Interviewer: This site on a bacterial Pleckstrin homology domain-containing protein from Nocardia sets a strand of small, mostly nonpolar residues beside an arginine-rich helix. A binder has to cover the greasy surface while accommodating the positive charge.

The target sequence is: MVEIEVTGTTVTVQVVGGHRLLSLRERLTFDLRDIAAVGPASVDLRPPWVRAPGTFFPGVIAAGTFRGKGRKEFWDTRFDGSAVQIELTGGEFTRLVVDVDEPDSTLRALRRAAAA

The starting nanobody is: QVQLVETGGGLVQPGGSLRLSCTASGFTLSKLDTRWVRQAPGKGLEWLSGIESEEGEITYADSVKGRFTISRDNAKNTLYLQMNSLQPDDTAVYFCAAKDVKEDEGGWFYFRLQYWGQGTQVTVSS

A model of the two together, with the target as the first chain:
């Protein structure tokens, strides 16, 4: 699970607890202006399969950095319906798929911030 | 052709008021997220206030809360900024901007084209 904070034009994604070990990542940042779309992630969505640092058991957990077909994606989800999906046009990652505590509230906050 | 045109800028004394207008043509302003932004000389852009599309929420930057009021007249396709208690540090070029944010049935938000006006100068000086 992650916590998402917006400061100025910077979005910070903080990995929470033991998922820092599973994903091999503590935090990442991206530019708010690079957001192309945000929405609830389908529990059927799967990361691109390329050898990358992290943990992946299909339908159980995806945590870490995944690559394939010109994409670099960060995942941290247990496929339980709490994941938000963030599509990006720039920066380190092209897509984030991450579990958050309050998905609906997080999506509305990102919508408001990215539209400002 | 899509356009945003700001009017209402000018010279005003400290403590004075101005009302800026931003008229949209080529699209319906109420269907977009709209906002006022300013740029003081030698500084970056500062977001001031915005209205979300349709019956959207109104928000203000702390620096202008209580002094500035944003509003929209849908019949005139026009966004307004009422500025009161103006001070010299409010001197800037003021821009209106509109962003096309689409929400689909699946709860997705898509951030499409953004439109900017050319800006209107506001100068606060004795």
């Amino acid at each position: 699970m992650v916590e998402i904070e917006v400061t100025g034009t910077t979005v910070t994604v903080q990995v929470v607890g033991g998922h820092r070990l599973l994903s091999l990542r503590e935090r990442l940042t991206f530019d708010l202006r690079d957001i192309a779309a945000v929405g609830p992630a389908s529990v059927d969505l799967r990361p691109p399969w390329v050898r990358a640092p992290g943990t992946f058991f299909p339908g159980v957990i995806a945590a870490g950095t995944f690559r394939g077909k010109g994409r670099k994606e960060f995942w941290d989800t247990r496929f339980d319906g709490s994941a938000v999906q963030i599509e990006l046009t720039g920066g380190e990652f092209t897509r984030l798929v991450v579990d958050v505590d309050e998905p609906d509230s997080t999506l509305r906050a990102l919508r408001r911030a990215a539209a400002a | 052709q899509v356009q945003l045109v700001e009017t209402g800028g000018g010279l005003v004394q400290p403590g004075g008021s101005l009302r800026l207008s931003c008229t949209a043509s080529g699209f319906t302003l109420s269907k977009l997220d709209t906002r006022w932004v300013r740029q003081a000389p030698g500084k970056g852009l500062e977001w001031l206030s915005g209205i979300e599309s349709e019956e959207g929420e109104i928000t203000y930057a702390d620096s202008v809360k209580g002094r500035f009021t944003i509003s929209r007249d849908n019949a005139k396709n026009t966004l307004y900024l009422q500025m009161n208690s103006l001070q010299p540090d409010d001197t800037a070029v003021y821009f209106c901007a509109a962003k096309d944010v689409k929400e689909d049935e699946g709860g997705w938000f898509y951030f499409r084209l953004q439109y900017w006006g050319q800006g209107t100068q506001v100068t606060v000086s004795s």

How does it meet that problem?

Designer: The structures and the effects on binding are all computed predictions, not measurements. Numbering runs sequentially along each chain rather than by an antibody scheme. The binder's CDR3 loop lays Trp108, Phe109, Tyr110 and Phe111 along the target strand, while its Asp33, Glu52 and Glu57 form salt bridges with the helix arginines.

Interviewer: Does binding survive Asp33Tyr with Tyr110Val intact?

Designer: No, it is predicted to weaken sharply. In the starting design, Asp33 in CDR1 pairs with target Arg111 and touches Ala115, while binder Tyr110 rests on target Ala37. The variant cannot be placed reliably. Losing the salt bridge may matter, but either substitution could be responsible.

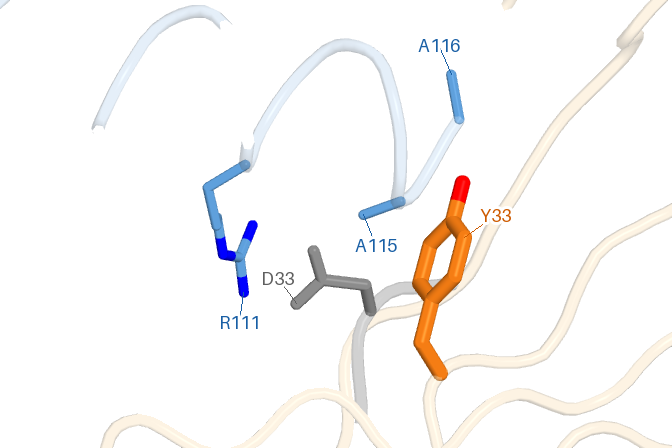
Asp33Tyr with target Arg111, Ala115 and Ala116, showing the old side chain in gray, the new one in orange and target residues in blue. Each close-up shows one of several predicted models, with close polar atoms joined by dashes; only those that persist from model to model count as bonds in the text.

Interviewer: Could Gly107Arg cost the binder some of its grip?

Designer: Yes, the modelled grip loosens greatly. This CDR3 glycine only grazes target Val38, Gly39 and Pro40, and with arginine no dependable binding geometry emerges. The loop may need glycine's small size or backbone freedom here.

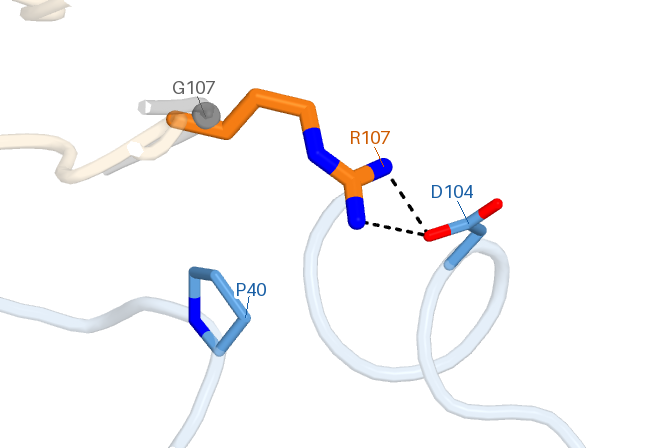
Gly107Arg with target Pro40 and Asp104.

Interviewer: Do Gly106Ala, Tyr110His and Phe111Tyr together cost us anything?

Designer: Yes, much of the predicted binding is lost. In the running best, Gly106 skims target Pro40 and Tyr110 meets target Ala37. Phe111 nestles among target Ile35, Ala36, Ala37, Val38, Arg111 and Ala114, and its backbone hydrogen-bonds to that of Ala36. A hydroxyl might suit that largely nonpolar pocket poorly, but the variant's placement is uncertain and the three effects cannot be separated.

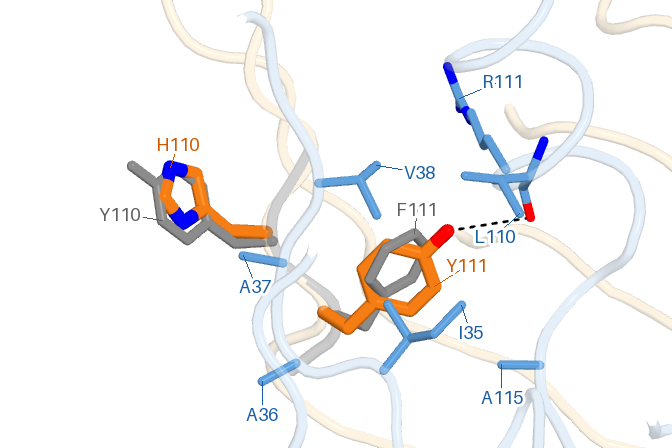
Phe111Tyr and Tyr110His with target residues including Ile35, Ala37, Val38 and Arg111.

Interviewer: If we make Glu57Trp, do we lose affinity?

Designer: No, predicted affinity stays about the same. In CDR2, a salt bridge to target Arg112 gives way to a ring lying against that arginine, while binder Phe111 loses contact with target Val38. The new packing may offset the lost charge pairing. Without a gain, Glu57 stays.

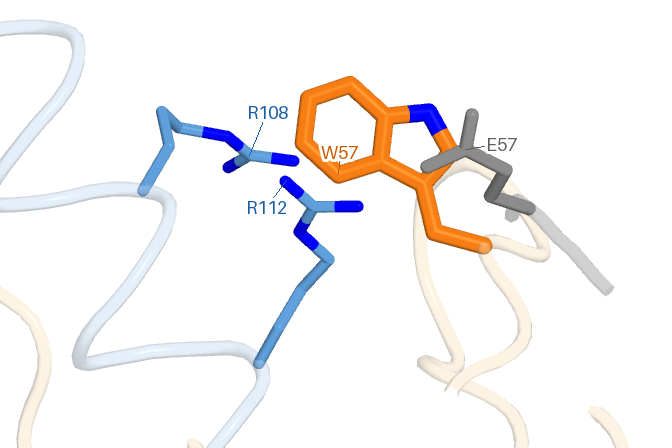
Glu57Trp with target Arg108 and Arg112.

Interviewer: Does binding come through Leu29Ile and Leu113Pro intact?

Designer: No, computed binding weakens severely. Neither leucine, in CDR1 and CDR3 respectively, steadily touches the target, and the variant has no trustworthy placement, so contacts do not explain it. Proline restricts the backbone and could distort CDR3, though that is conjecture.

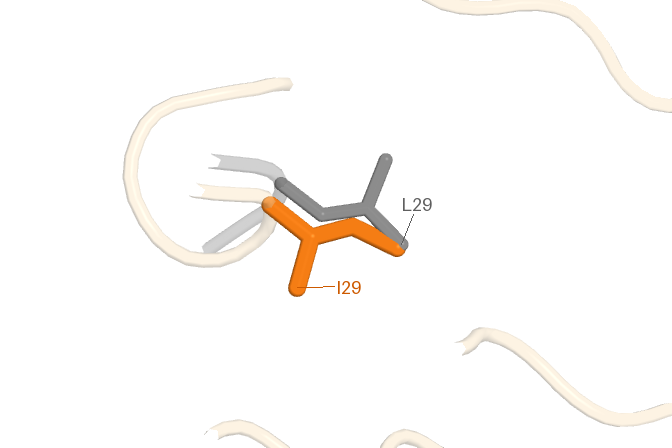
Leu29Ile, with the variant laid onto the earlier design's pose and no target residue close enough to draw.

Interviewer: Could Glu52Trp with Phe109Leu loosen the binder's grip?

Designer: Yes, the predicted grip loosens. Glu52 in CDR2 normally lies against target Arg111 and pairs with Arg112. Binder Phe109 covers target Val38, Leu107 and Arg111, with a backbone hydrogen bond to Val38. The new contacts are uncertain, and either the lost charge or the smaller side chain at 109 might be costly.

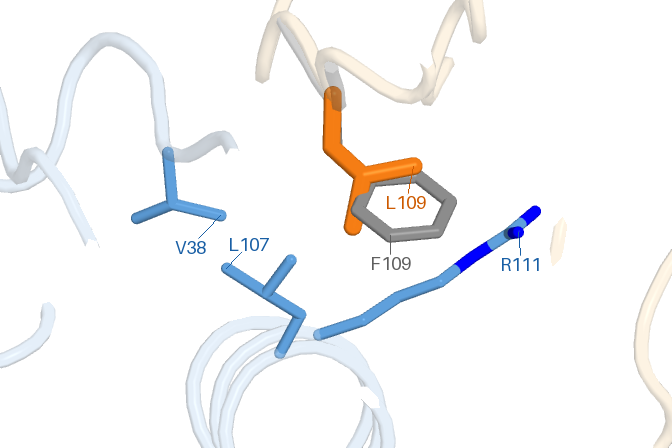
Phe109Leu with target Val38, Leu107 and Arg111.

Interviewer: Does Trp108Glu with Phe109Trp cost us any binding?

Designer: Yes, the predicted loss is large. Binder Trp108 spreads over target Ala37 through Pro40, plus Gln85 and Glu87, and hydrogen-bonds to the Pro40 backbone. The variant finds no convincing fit. Glutamate would remove that broad cover and put a negative charge near target Glu87, although this pair cannot separate that from the change at 109.

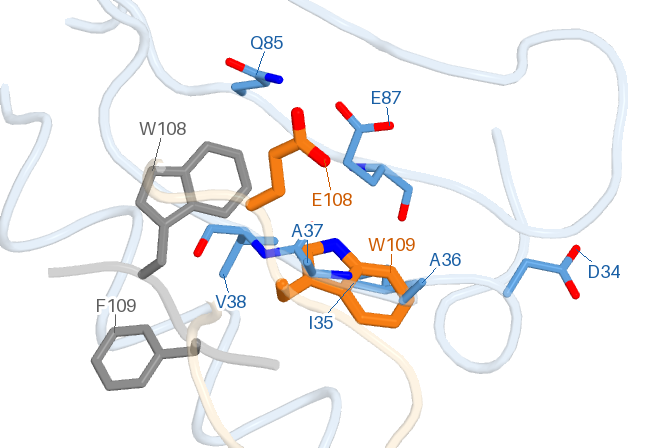
Trp108Glu and Phe109Trp, laid onto the earlier design's pose, with target residues including Ala37, Val38, Gln85 and Glu87.

Interviewer: If we make Trp108Gln alone, do we lose affinity?

Designer: Yes, predicted affinity falls steeply. Glutamine is uncharged and can donate a hydrogen bond, yet the binder again lacks a reliable position. I infer that this patch needs tryptophan's broad, flat ring.

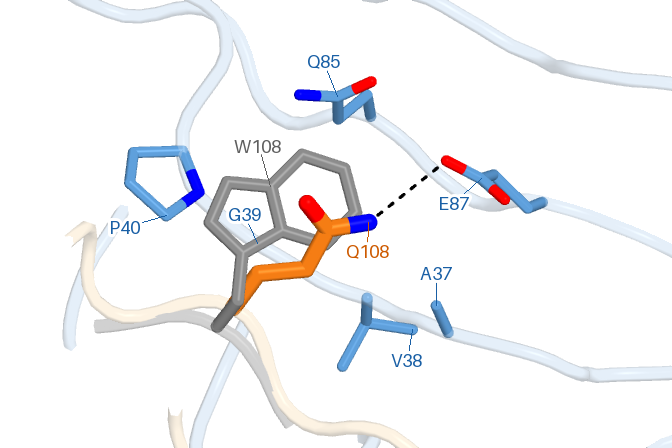
Trp108Gln with target Ala37, Val38, Gly39, Pro40, Gln85 and Glu87.

Interviewer: Does binding survive Thr34Met?

Designer: Yes, it is predicted to remain essentially intact. Neither side chain at this CDR1 position makes lasting contact with the target, and the substitution is not carried forward.

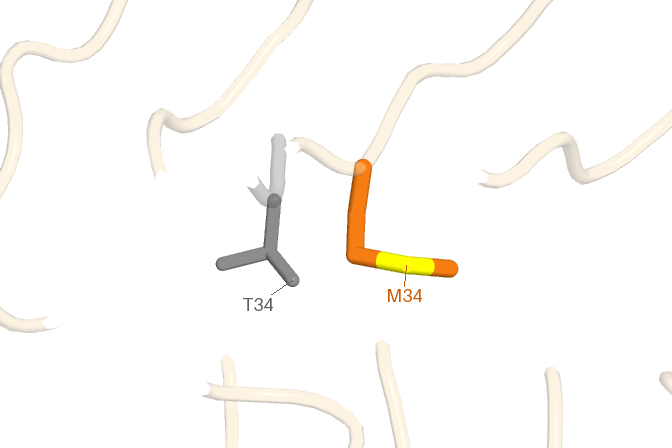
Thr34Met, with no target residue close enough to draw.

Interviewer: Could Leu32Phe, Ser53Gly and Lys99Leu cost some grip?

Designer: No, the modelled grip stays about as before. Binder position 32 remains off the target, and 53 still just brushes target Arg111. Lys99 hydrogen-bonds to the backbone of target Ala114 and touches Ala115, whereas leucine simply rests against both.

Elsewhere, binder Trp47 gains contact with target Arg112, and binder Gln114 meets target Ala115 and bonds to its backbone. Binder Arg35, however, loses its hold on target Ala115 and Ala116. These changes may cancel out, and the starting design remains the running best.

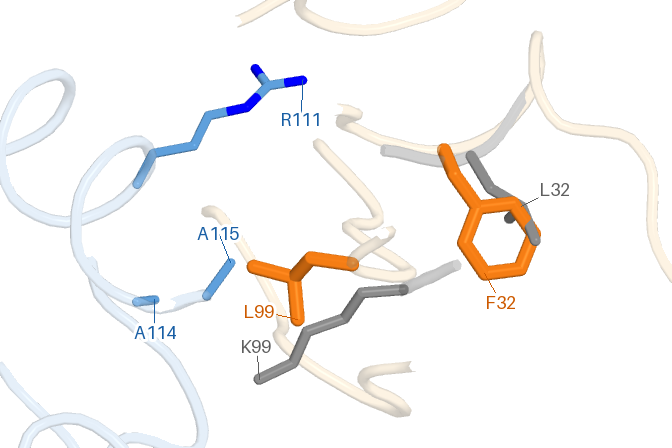
Lys99Leu and Leu32Phe with target Arg111, Ala114 and Ala115.

Interviewer: Does Gly106Tyr with Phe109Trp cost us anything?

Designer: No, it gains predicted binding and becomes the running best. Tyr106, like the glycine, only skims target Pro40. Trp109 keeps phenylalanine's backbone bond and packing, and also reaches target Arg108. Binder Glu57 gains a salt bridge to that arginine, while binder Trp108 gives up its packing against target Pro40.

The larger ring at 109 plausibly helps by spanning more of the helix, though Tyr106 may contribute. This also suggests that Trp108Glu drives the loss in the earlier pairing with Phe109Trp.

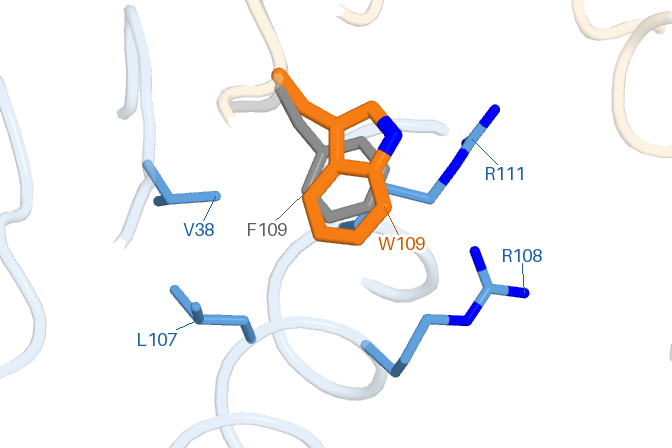
Phe109Trp with target Val38, Leu107, Arg108 and Arg111.

Interviewer: If we add Leu29Val, Lys31Asp and Glu54Gly, do we lose affinity?

Designer: No, predicted affinity rises, and all three carry forward. None of these CDR1 and CDR2 positions steadily contacts the target before or after, so contacts offer no explanation. Altered loop shape or a more negative net charge facing the arginines could contribute.

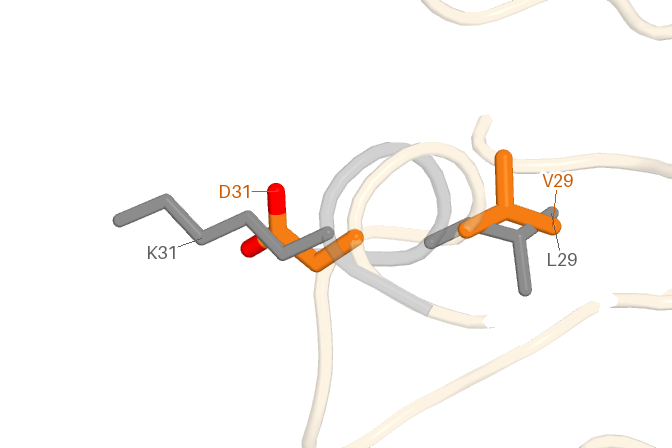
Leu29Val and Lys31Asp, with no target residue close enough to draw.

Interviewer: Does binding survive Gln114Asp intact?

Designer: Yes, and it is predicted to improve, so Asp114 joins the running best. Neither residue at this CDR3 position holds a steady target contact here. Longer-range attraction to the positive helix is possible, but only an inference.

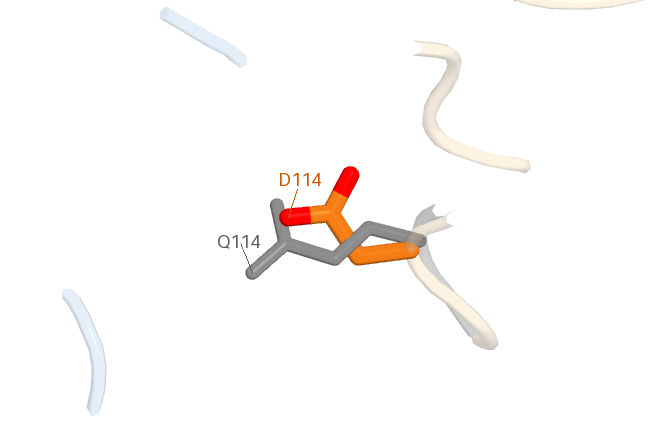
Gln114Asp, with no target residue close enough to draw.

Interviewer: Could Tyr110Phe cost the binder some grip?

Designer: No, the computed grip is about the same. Both rings lie against target Ala37, suggesting that the hydroxyl adds little. The running best keeps tyrosine.

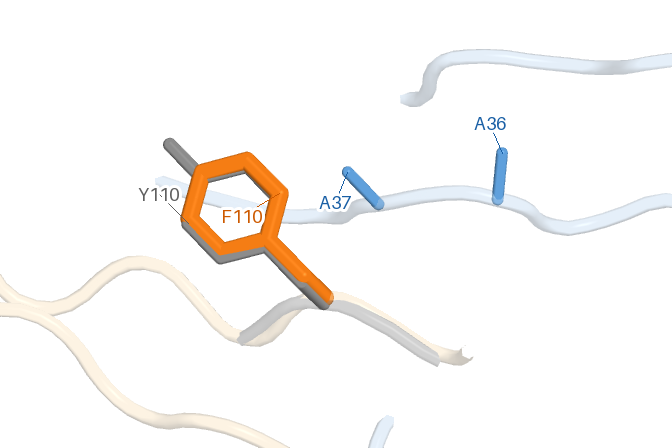
Tyr110Phe with target Ala36 and Ala37.

Interviewer: Does Tyr106Trp with Phe111Tyr cost us any binding?

Designer: Yes, predicted binding drops heavily. In the running best, Tyr106 hardly reaches target Pro40, whereas Phe111 fills the pocket between strand and helix. The variant's own contacts cannot be assigned with confidence. Both variants containing Phe111Tyr fare badly, which fits a penalty for burying its hydroxyl, but both also change position 106.

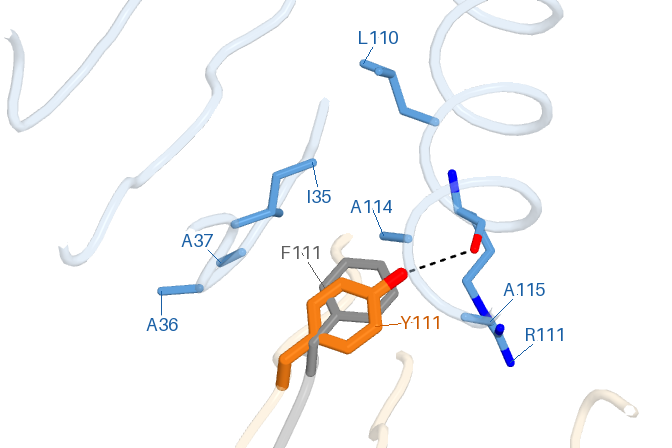
Phe111Tyr with target residues including Ile35, Ala36, Leu110, Arg111 and Ala114.

Interviewer: Which design is best overall?

Designer: The one carrying Leu29Val, Lys31Asp, Glu54Gly, Gly106Tyr, Phe109Trp and Gln114Asp. Its predicted binding is far better than the start's, though confidence in the modelled interface is moderate.

Its sequence is: QVQLVETGGGLVQPGGSLRLSCTASGFTVSDLDTRWVRQAPGKGLEWLSGIESGEGEITYADSVKGRFTISRDNAKNTLYLQMNSLQPDDTAVYFCAAKDVKEDEYGWWYFRLDYWGQGTQVTVSS

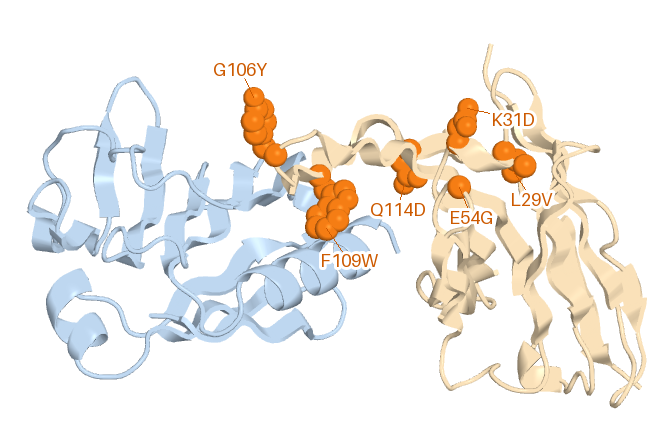
The whole final complex, with the target pale blue, the binder pale orange and side chains that differ from the start as orange spheres.

Interviewer: What does this target want from a binder?

Designer: The predictions favor an aromatic CDR3 stretch whose backbone pairs with target Ala36 and Val38. Binder Trp108 covers the strand surface, Trp109 reaches across to the helix, and Phe111 occupies the nonpolar pocket. Tyrosine and phenylalanine serve about equally at 110.

Around that core, they favor acidic partners for the target's arginines: binder Asp33 for Arg111, and binder Glu52 and Glu57 for Arg108 and Arg112, although 57 also tolerates tryptophan. Binder Asp114 is favored without any steady contact.

The clearest things to avoid are a smaller polar side chain at binder position 108 and arginine in place of Gly107. Tyrosine at 111, proline at 113, leucine at 109 and removal of the acids at 33 or 52 are also suspect, though each appears only alongside other substitutions.